Substitutions in an antibody Fv against a YlxR domain protein

The binder, an antibody Fv, covered an arginine-rich surface of a YlxR domain-containing protein from Actinomycetes. One part of that surface consisted of two short strands and the turn between them, and another of a basic helical stretch and its adjoining loops.

Target sequence: MQPRDPSRDVGAPAPASQEPVRTCVGCRGRASRSVLVRVVQVDGRAVVDEHRRMPGRGAWLHPDPACLAQALKRRALPRALRVSELDVAGLAVG

Starting design: VH: QVQLVQSGAEVKKPGASVKVSCKASGYTFTGYDIHWVRQAPGQGLEWIGYIFPGSGSTYYNQKFKNRVTMTRDTSTSTAYMELSRLRSEDTAVYYCARLDTLDDDAIEALGIWGQGTTLTVSS VL: DIQMTQSPSSLSASVGDRVTITCKASQSDSDNLSNFLNWYQQKPGKAPKLLIYAASSLQSGVPSRFSGSGSGTDFTLTISPVQAEDFATYYCQQDLDSPYTFGAGTKLELK

Co-folded model of the target and the binder:
Amino acid sequence: MQPRDPSRDVGAPAPASQEPVRTCVGCRGRASRSVLVRVVQVDGRAVVDEHRRMPGRGAWLHPDPACLAQALKRRALPRALRVSELDVAGLAVG
Amino acid sequence: QVQLVQSGAEVKKPGASVKVSCKASGYTFTGYDIHWVRQAPGQGLEWIGYIFPGSGSTYYNQKFKNRVTMTRDTSTSTAYMELSRLRSEDTAVYYCARLDTLDDDAIEALGIWGQGTTLTVSS
Amino acid sequence: DIQMTQSPSSLSASVGDRVTITCKASQSDSDNLSNFLNWYQQKPGKAPKLLIYAASSLQSGVPSRFSGSGSGTDFTLTISPVQAEDFATYYCQQDLDSPYTFGAGTKLELK
């Protein structure tokens, strides 16, 4: 995050210029992470990190069931999360 | 240095089986899919399937489903592909390739290839 | 299955030329096929080498004279300017849907 620009406090909101871009593991499209869902693993289970504060490696998905379905079909989540096995039962987005 | 080194050339008769090995080095073997692709003489590339060495899970091109078996040995970092009931049209070079993860570990492509194993099936 | 049709099957060029190779998918259920479209180079007796992934992204170590473009079902690989080491066969591949199919290849030959 760049330092706060003092000129942004004077009468006009500045655009969000620092939002990282991430790649959706489903469709492989790039998007601002603010529009993507973060998925992490906890003890070998895939969980949605709703507040984006859970520790560890994350994978990113559009909040679109089609993107999740593609990721599951290609088995992309274990590779993105760097785990040998991953339980995806009950994982949902969108 | 990341490498895939394959077993040597094979000559087989129709009806036999062949088992090709692919030894990985220079990376965590259980973390990346190994794909198998073949190329008949003078022809293009044909995808056979893959194995995920971490779980041993496989996914095969339906064309080969009843004749191909992919396995691995995590203690030797070696993937195997066995093709049974061989026919003359199985004559080809067989490649193993690692599925690399690119761009945020979300983009994937076959970035590291073995040198190929020539199989000749002749009567 | 998604069929990948390459054209031309072969072409001749001189060092310094601009060449374009095309790849057309039989179908796409998604506007995202470009994110799953790869290009490989293969020289005689050698394994294929990844050049381009996601239609237009250059693999590490690949010279910038290679470029990819396209969307929908229509994709191109462009080599400009062609160098002596670029005479080889080029394959497109989709990895959107199994079986992960390759085009039949385009052989680039010295004129």
């Amino acid at each position: 995050m760049q330092p706060r620009d003092p000129s942004r406090d004077v009468g006009a909101p500045a655009p969000a210029s620092q939002e990282p871009v991430r790649t959706c593991v489903g469709c492989r499209g790039r998007a601002s992470r603010s529009v993507l869902v973060r998925v992490v693993q906890v003890d070998g289970r895939a969980v949605v990190d709703e507040h984006r504060r859970m520790p560890g490696r994350g994978a990113w998905l559009h909040p679109d069931p089609a993107c999740l379905a593609q990721a599951l079909k290609r088995r992309a989540l274990p590779r993105a999360l760097r785990v040998s096995e991953l339980d995806v039962a009950g994982l949902a987005v969108g | 240095q990341v490498q895939l080194v394959q077993s040597g050339a094979e000559v087989k008769k129709p009806g036999a089986s062949v088992k090709v090995s692919c030894k990985a080095s220079g990376y965590t073997f259980t973390g990346y899919d190994i794909h198998w692709v073949r190329q008949a003489p003078g022809q293009g590339l044909e995808w056979i399937g893959y194995i995920f060495p971490g779980s041993g899970s496989t996914y095969y091109n339906q064309k080969f489903k009843n004749r191909v078996t992919m396995t691995r040995d995590t203690s030797t970092s070696t993937a195997y592909m066995e093709l049974s009931r061989l026919r003359s049209e199985d004559t080809a070079v067989y490649y193993c390739a690692r599925l690399d993860t690119l761009d945020d570990d979300a983009i994937e492509a076959l970035g590291i290839w073995g040198q190929g194993t020539t199989l000749t099936v002749s009567s | 299955d998604i069929q990948m049709t390459q054209s031309p099957s072969s072409l001749s060029a001189s060092v310094g030329d601009r060449v374009t190779i095309t790849c057309k998918a039989s179908q796409s259920d998604s506007d995202n096929l470009s994110n799953f479209l790869n290009w490989y180079q293969q020289k005689p007796g050698k394994a294929p080498k990844l050049l381009i992934y996601a239609a237009s992204s250059l693999q590490s170590g690949v010279p910038s004279r290679f470029s990819g473009s396209g969307s929908g079902t229509d994709f191109t690989l462009t080599i400009s300017p062609v160098q002596a080491e670029d005479f080889a066969t080029y394959y497109c591949q989709q990895d959107l849907d199994s079986p992960y199919t390759f085009g039949a290849g385009t052989k680039l030959e010295l004129k």

Nothing was assayed: the structures and all effects on binding were predicted by a model. HC and LC mark the binder's heavy and light chains, each numbered sequentially, and residues without a chain label belong to the target. Each candidate was made from the best design so far, the incumbent.

Candidate 1. HC A106→G removed a methyl group in CDR-H3. The alanine rested against T23 and V25, and its backbone hydrogen-bonded to R28. The substitution was predicted to render the binder far less potent at binding the target. No reliable pose emerged. Glycine probably both sacrificed a small hydrophobic contact and made the loop more flexible.

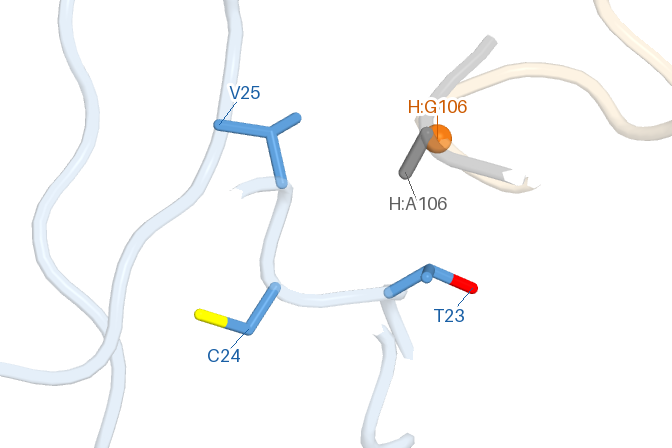
HC A106→G is shown with the old side chain in gray, the new residue in orange, and target T23, C24 and V25 in blue. Dashes in these pictures mark polar contacts in a single prediction; the text goes by what most predictions agree on, which may be fewer bonds.

Candidate 2. HC G54→S/HC A106→L changed a CDR-H2 glycine that grazed S84 and enlarged the alanine lying against T23 and V25. Swapping in the pair was expected to leave a much weaker binder. The complex could not be placed with confidence. Leucine may have been too bulky for the alanine's niche, although the serine could also have been responsible.

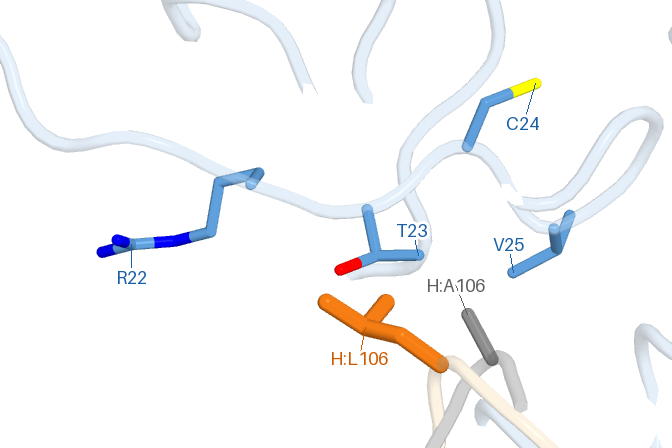
HC A106→L is overlaid on the earlier design's pose, beside target R22, T23, C24 and V25.

Candidate 3. HC D105→Y/HC I107→Y put two aromatic rings into CDR-H3. The aspartate had formed salt bridges with R57 and R82, and the isoleucine had leaned on T23 and R28. The prediction flagged a possible large loss of affinity. No dependable structure resulted. Removing a charge paired with two arginines was a likely cost, but it could not be separated from the added bulk at either position.

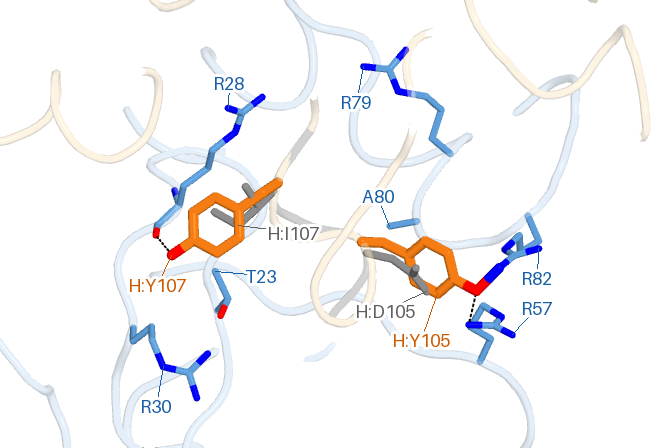
HC D105→Y/HC I107→Y appears among target residues including T23, R28, R57 and R82.

Candidate 4. HC F52→Y/LC D95→E added a hydroxyl to a CDR-H2 ring that touched S84 and lengthened a CDR-L3 acid paired with R28. The substitutions left the modelled hold on the target tighter, and this candidate became the incumbent. The tyrosine lay against P78, R79 and S84 and hydrogen-bonded to the backbone of V83, while the glutamate kept the R28 salt bridge. The ring's wider contacts offered a plausible explanation, though neither substitution was tested alone.

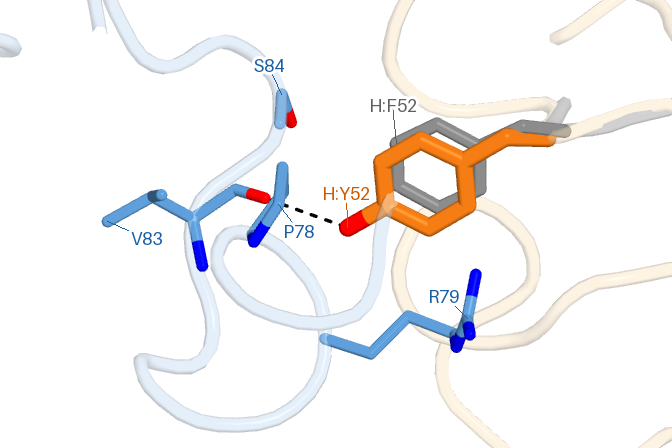
HC F52→Y is shown with target P78, R79, V83 and S84.

Candidate 5. LC N32→G removed a CDR-L1 side chain that only brushed C27. Grafting it onto the incumbent greatly loosened the predicted grip. Glycine made no lasting contact, and three heavy-chain interactions disappeared: the backbone hydrogen bond from HC T58 to R75, and the packing of HC L99 against R79 and HC D104 against R22. A more flexible loop may have changed how the whole Fv sat.

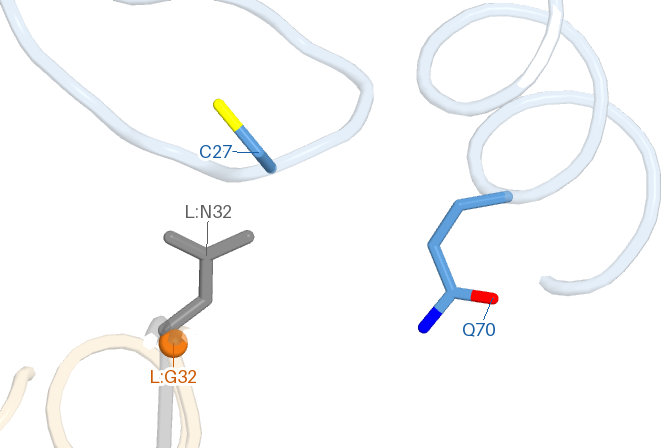
LC N32→G is shown near target C27 and Q70.

Candidate 6. HC L99→E/LC L96→W replaced two leucines, one in CDR-H3 against R79 and one in CDR-L3 at the fringe of Q70 and R74. The pair was computed to render the binder far less potent, and its pose was uncertain. Although an acid can pair with arginine, partly burying it carries a cost in lost hydration. That penalty, crowding by tryptophan, or both could have been at work.

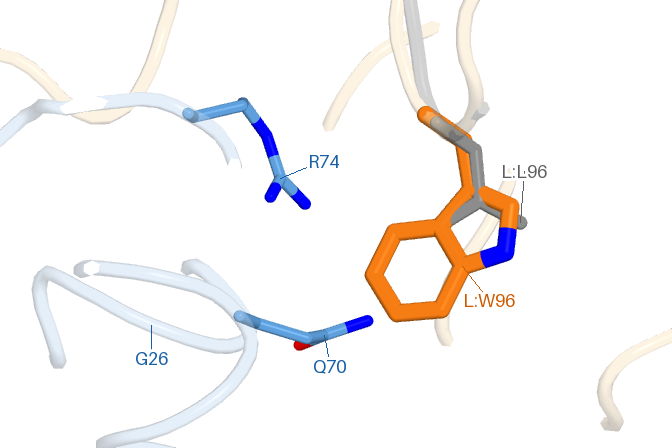
LC L96→W is overlaid on the earlier design's pose, near target G26, Q70 and R74.

Candidate 7. HC D33→W/HC I107→N exchanged the CDR-H1 acid that lay against R79 in a salt bridge, along with the isoleucine contacting T23 and R28. Swapping these in was predicted to leave a far weaker binder. No trustworthy pose was found. The candidate had given up both a complementary charge and a nonpolar surface, and either loss might have sufficed.

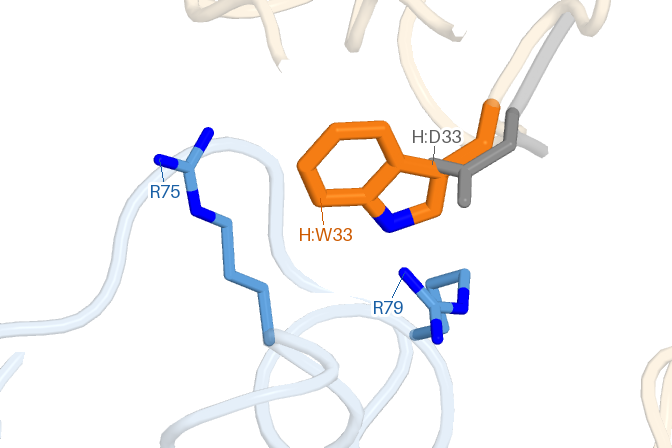
HC D33→W is superimposed on the earlier design's pose, with target R75 and R79.

Candidate 8. LC F36→Y added a hydroxyl to the CDR-L1 ring nestled among C27, R28 and R74. It was flagged for a possible large drop in computed affinity. With no secure pose, the cause could only be inferred: the site may have lacked either room for the hydroxyl or a hydrogen-bonding partner for it.

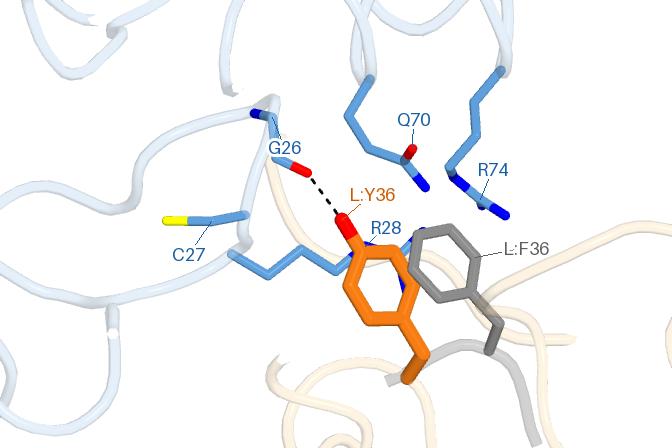
LC F36→Y is shown with target G26, C27, R28, Q70 and R74.

Candidate 9. HC A106→G was tried again, now on candidate 4, removing the methyl group that met T23 and V25. It left the predicted hold far looser than the incumbent's, again without a reliable pose. The two substitutions carried forward apparently could not compensate for losing the alanine.

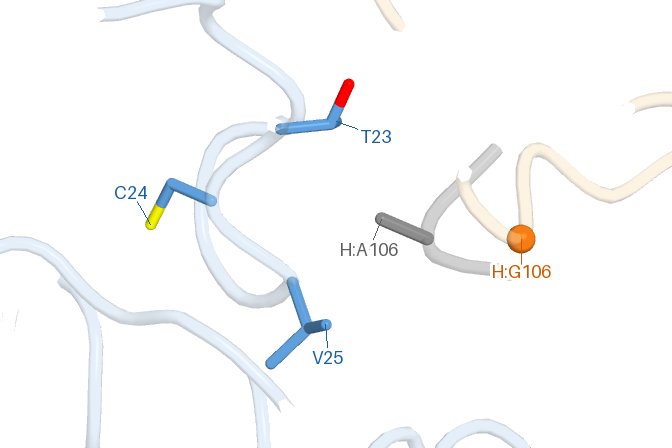
HC A106→G is shown beside target T23, C24 and V25.

Candidate 10. HC Y52→L/LC E95→Q removed the ring that contacted P78, R79, V83 and S84 and neutralized the acid paired with R28. Grafting both onto the incumbent sharply loosened its modelled grip. Leucine merely grazed R75, and glutamine R74. HC Y59 gained packing and a hydrogen bond with R75, while HC T58 lost its backbone bond to that arginine. The missing ring and salt bridge probably outweighed the gains, in unknown proportions.

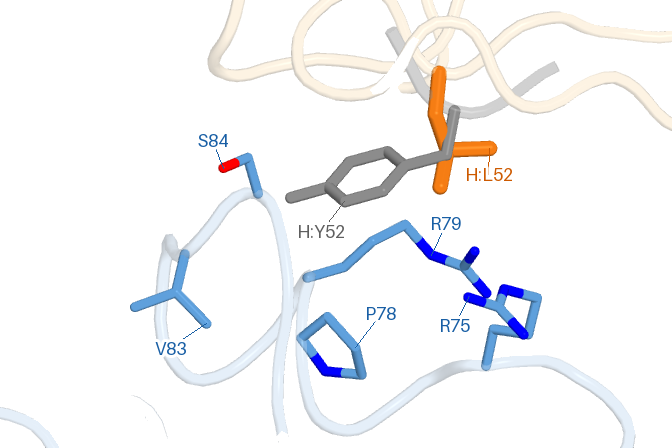
HC Y52→L is shown with target R75, P78, R79, V83 and S84.

Candidate 11. LC N35→L replaced a CDR-L1 amide that hydrogen-bonded to the backbone of C27 and R28 and rested against R28. It was predicted to render the binder much less potent. No confident placement followed. Leucine resembles asparagine in size, but its side chain cannot form hydrogen bonds, so it probably left polar backbone groups on the target unsatisfied.

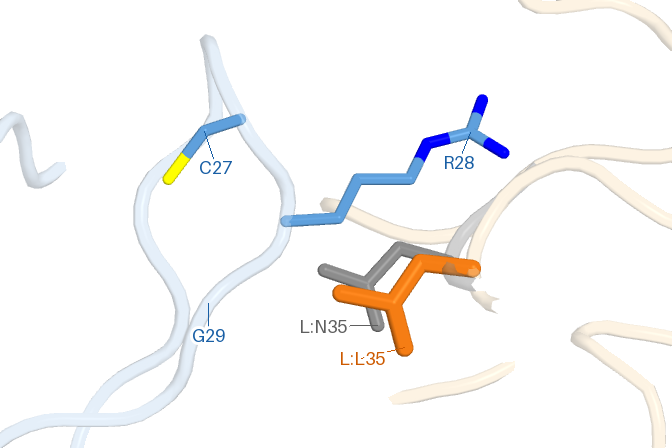
LC N35→L is shown beside target C27, R28 and G29.

Candidate 12. HC G31→S added a small polar side chain at a CDR-H1 position in marginal contact with R79. Swapping it in was expected to leave a stronger binder, and it was carried forward. The serine only skimmed R79 and R82, so the contacts did not explain the gain. It may have steadied the loop.

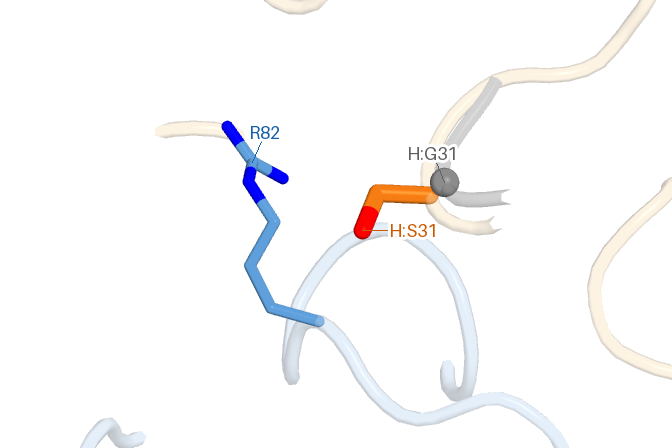
HC G31→S is shown near target R82.

Candidate 13. LC N32→L put a hydrophobic side chain where asparagine lightly touched C27 and Q70. The prediction flagged a possible affinity gain, and the candidate became the incumbent. Leucine settled against C27, although HC Y52 lost a hydrogen bond to the P78 backbone and HC D104 its salt bridge with R30. Together with candidate 5, this suggested that the position benefited from a side chain, preferably a nonpolar one able to cover the cysteine.

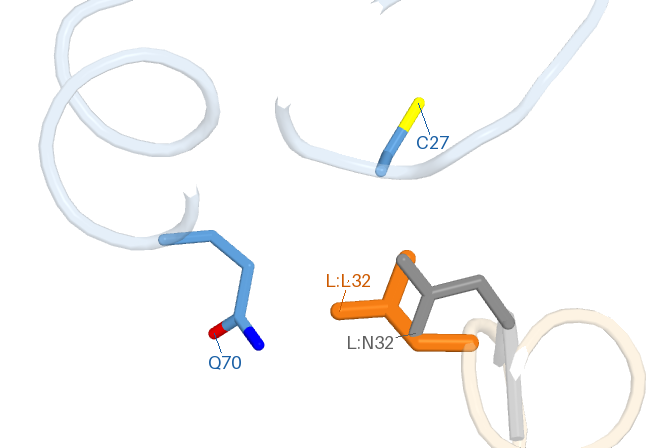
LC N32→L is shown with target C27 and Q70.

Candidate 14. HC Y52→G deleted the side chain that lay against P78, R79 and S84 and bonded to the V83 backbone. It left the computed hold looser than the incumbent's. Glycine kept no stable contact, and HC T58 lost its backbone bond to R75, though HC E108 gained packing against R79. This single substitution supported the inference that the tyrosine contributed in its own right.

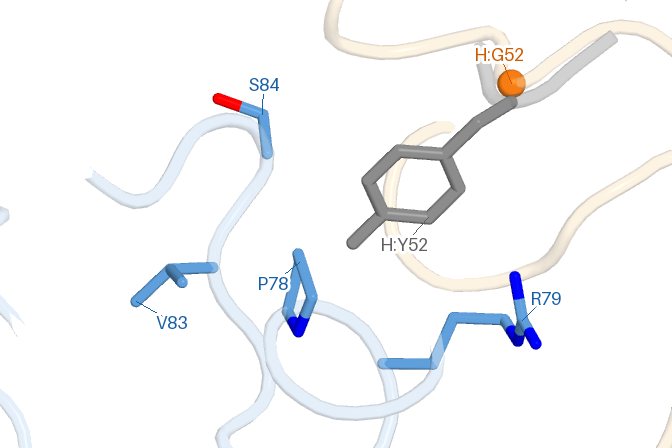
HC Y52→G is shown with target P78, R79, V83 and S84.

Candidate 15. HC S57→R/HC T101→I changed a CDR-H2 serine that brushed R75 and a CDR-H3 threonine hydrogen-bonded to R82. Grafting them on left the predicted grip about the same, and the incumbent stayed. The arginine formed a salt bridge with E85, and the isoleucine lay against R79 and R82. Packing against R74 passed from LC F36 to LC E95. The new interactions seemingly only balanced those surrendered.

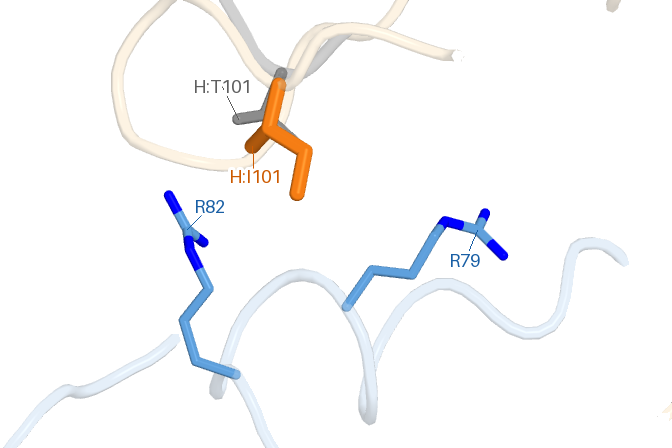
HC T101→I is shown beside target R79 and R82.

The best design overall was candidate 13, which carried HC G31→S/HC F52→Y/LC N32→L/LC D95→E. Its interface was modelled with confidence, and it was predicted to bind far better than the starting design.

Final design: VH: QVQLVQSGAEVKKPGASVKVSCKASGYTFTSYDIHWVRQAPGQGLEWIGYIYPGSGSTYYNQKFKNRVTMTRDTSTSTAYMELSRLRSEDTAVYYCARLDTLDDDAIEALGIWGQGTTLTVSS VL: DIQMTQSPSSLSASVGDRVTITCKASQSDSDLLSNFLNWYQQKPGKAPKLLIYAASSLQSGVPSRFSGSGSGTDFTLTISPVQAEDFATYYCQQELDSPYTFGAGTKLELK

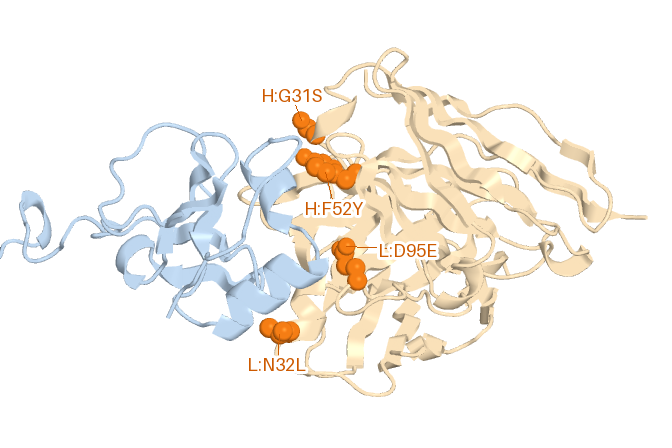
The final complex is shown with the target in pale blue, the binder in pale orange, and side chains that differ from the start as orange spheres.

The predictions favored a binder that met this basic surface with acids. In the final complex HC D33 paired with R79, HC D105 with R57 and R82, HC E108 with R28, R74 and R79, LC E95 with R28 and R74, and LC D97 with K73. Every candidate that removed one of these charges fared far worse, though always with a second substitution present, as did the pair that added an acid at HC 99.

Along the strands and turn, the predictions favored a close fit: alanine at HC 106, phenylalanine rather than tyrosine at LC 36, a hydrogen-bonding amide at LC 35, and leucine at LC 32. HC I107 also packed there, but was changed only in pairs. Toward the far end of the helical stretch, they favored tyrosine at HC 52 and serine at HC 31. They argued against glycine at HC 52, HC 106 or LC 32, against leucine at LC 35 and, less certainly, against bulky replacements at HC 33, HC 105 to 107 and LC 96.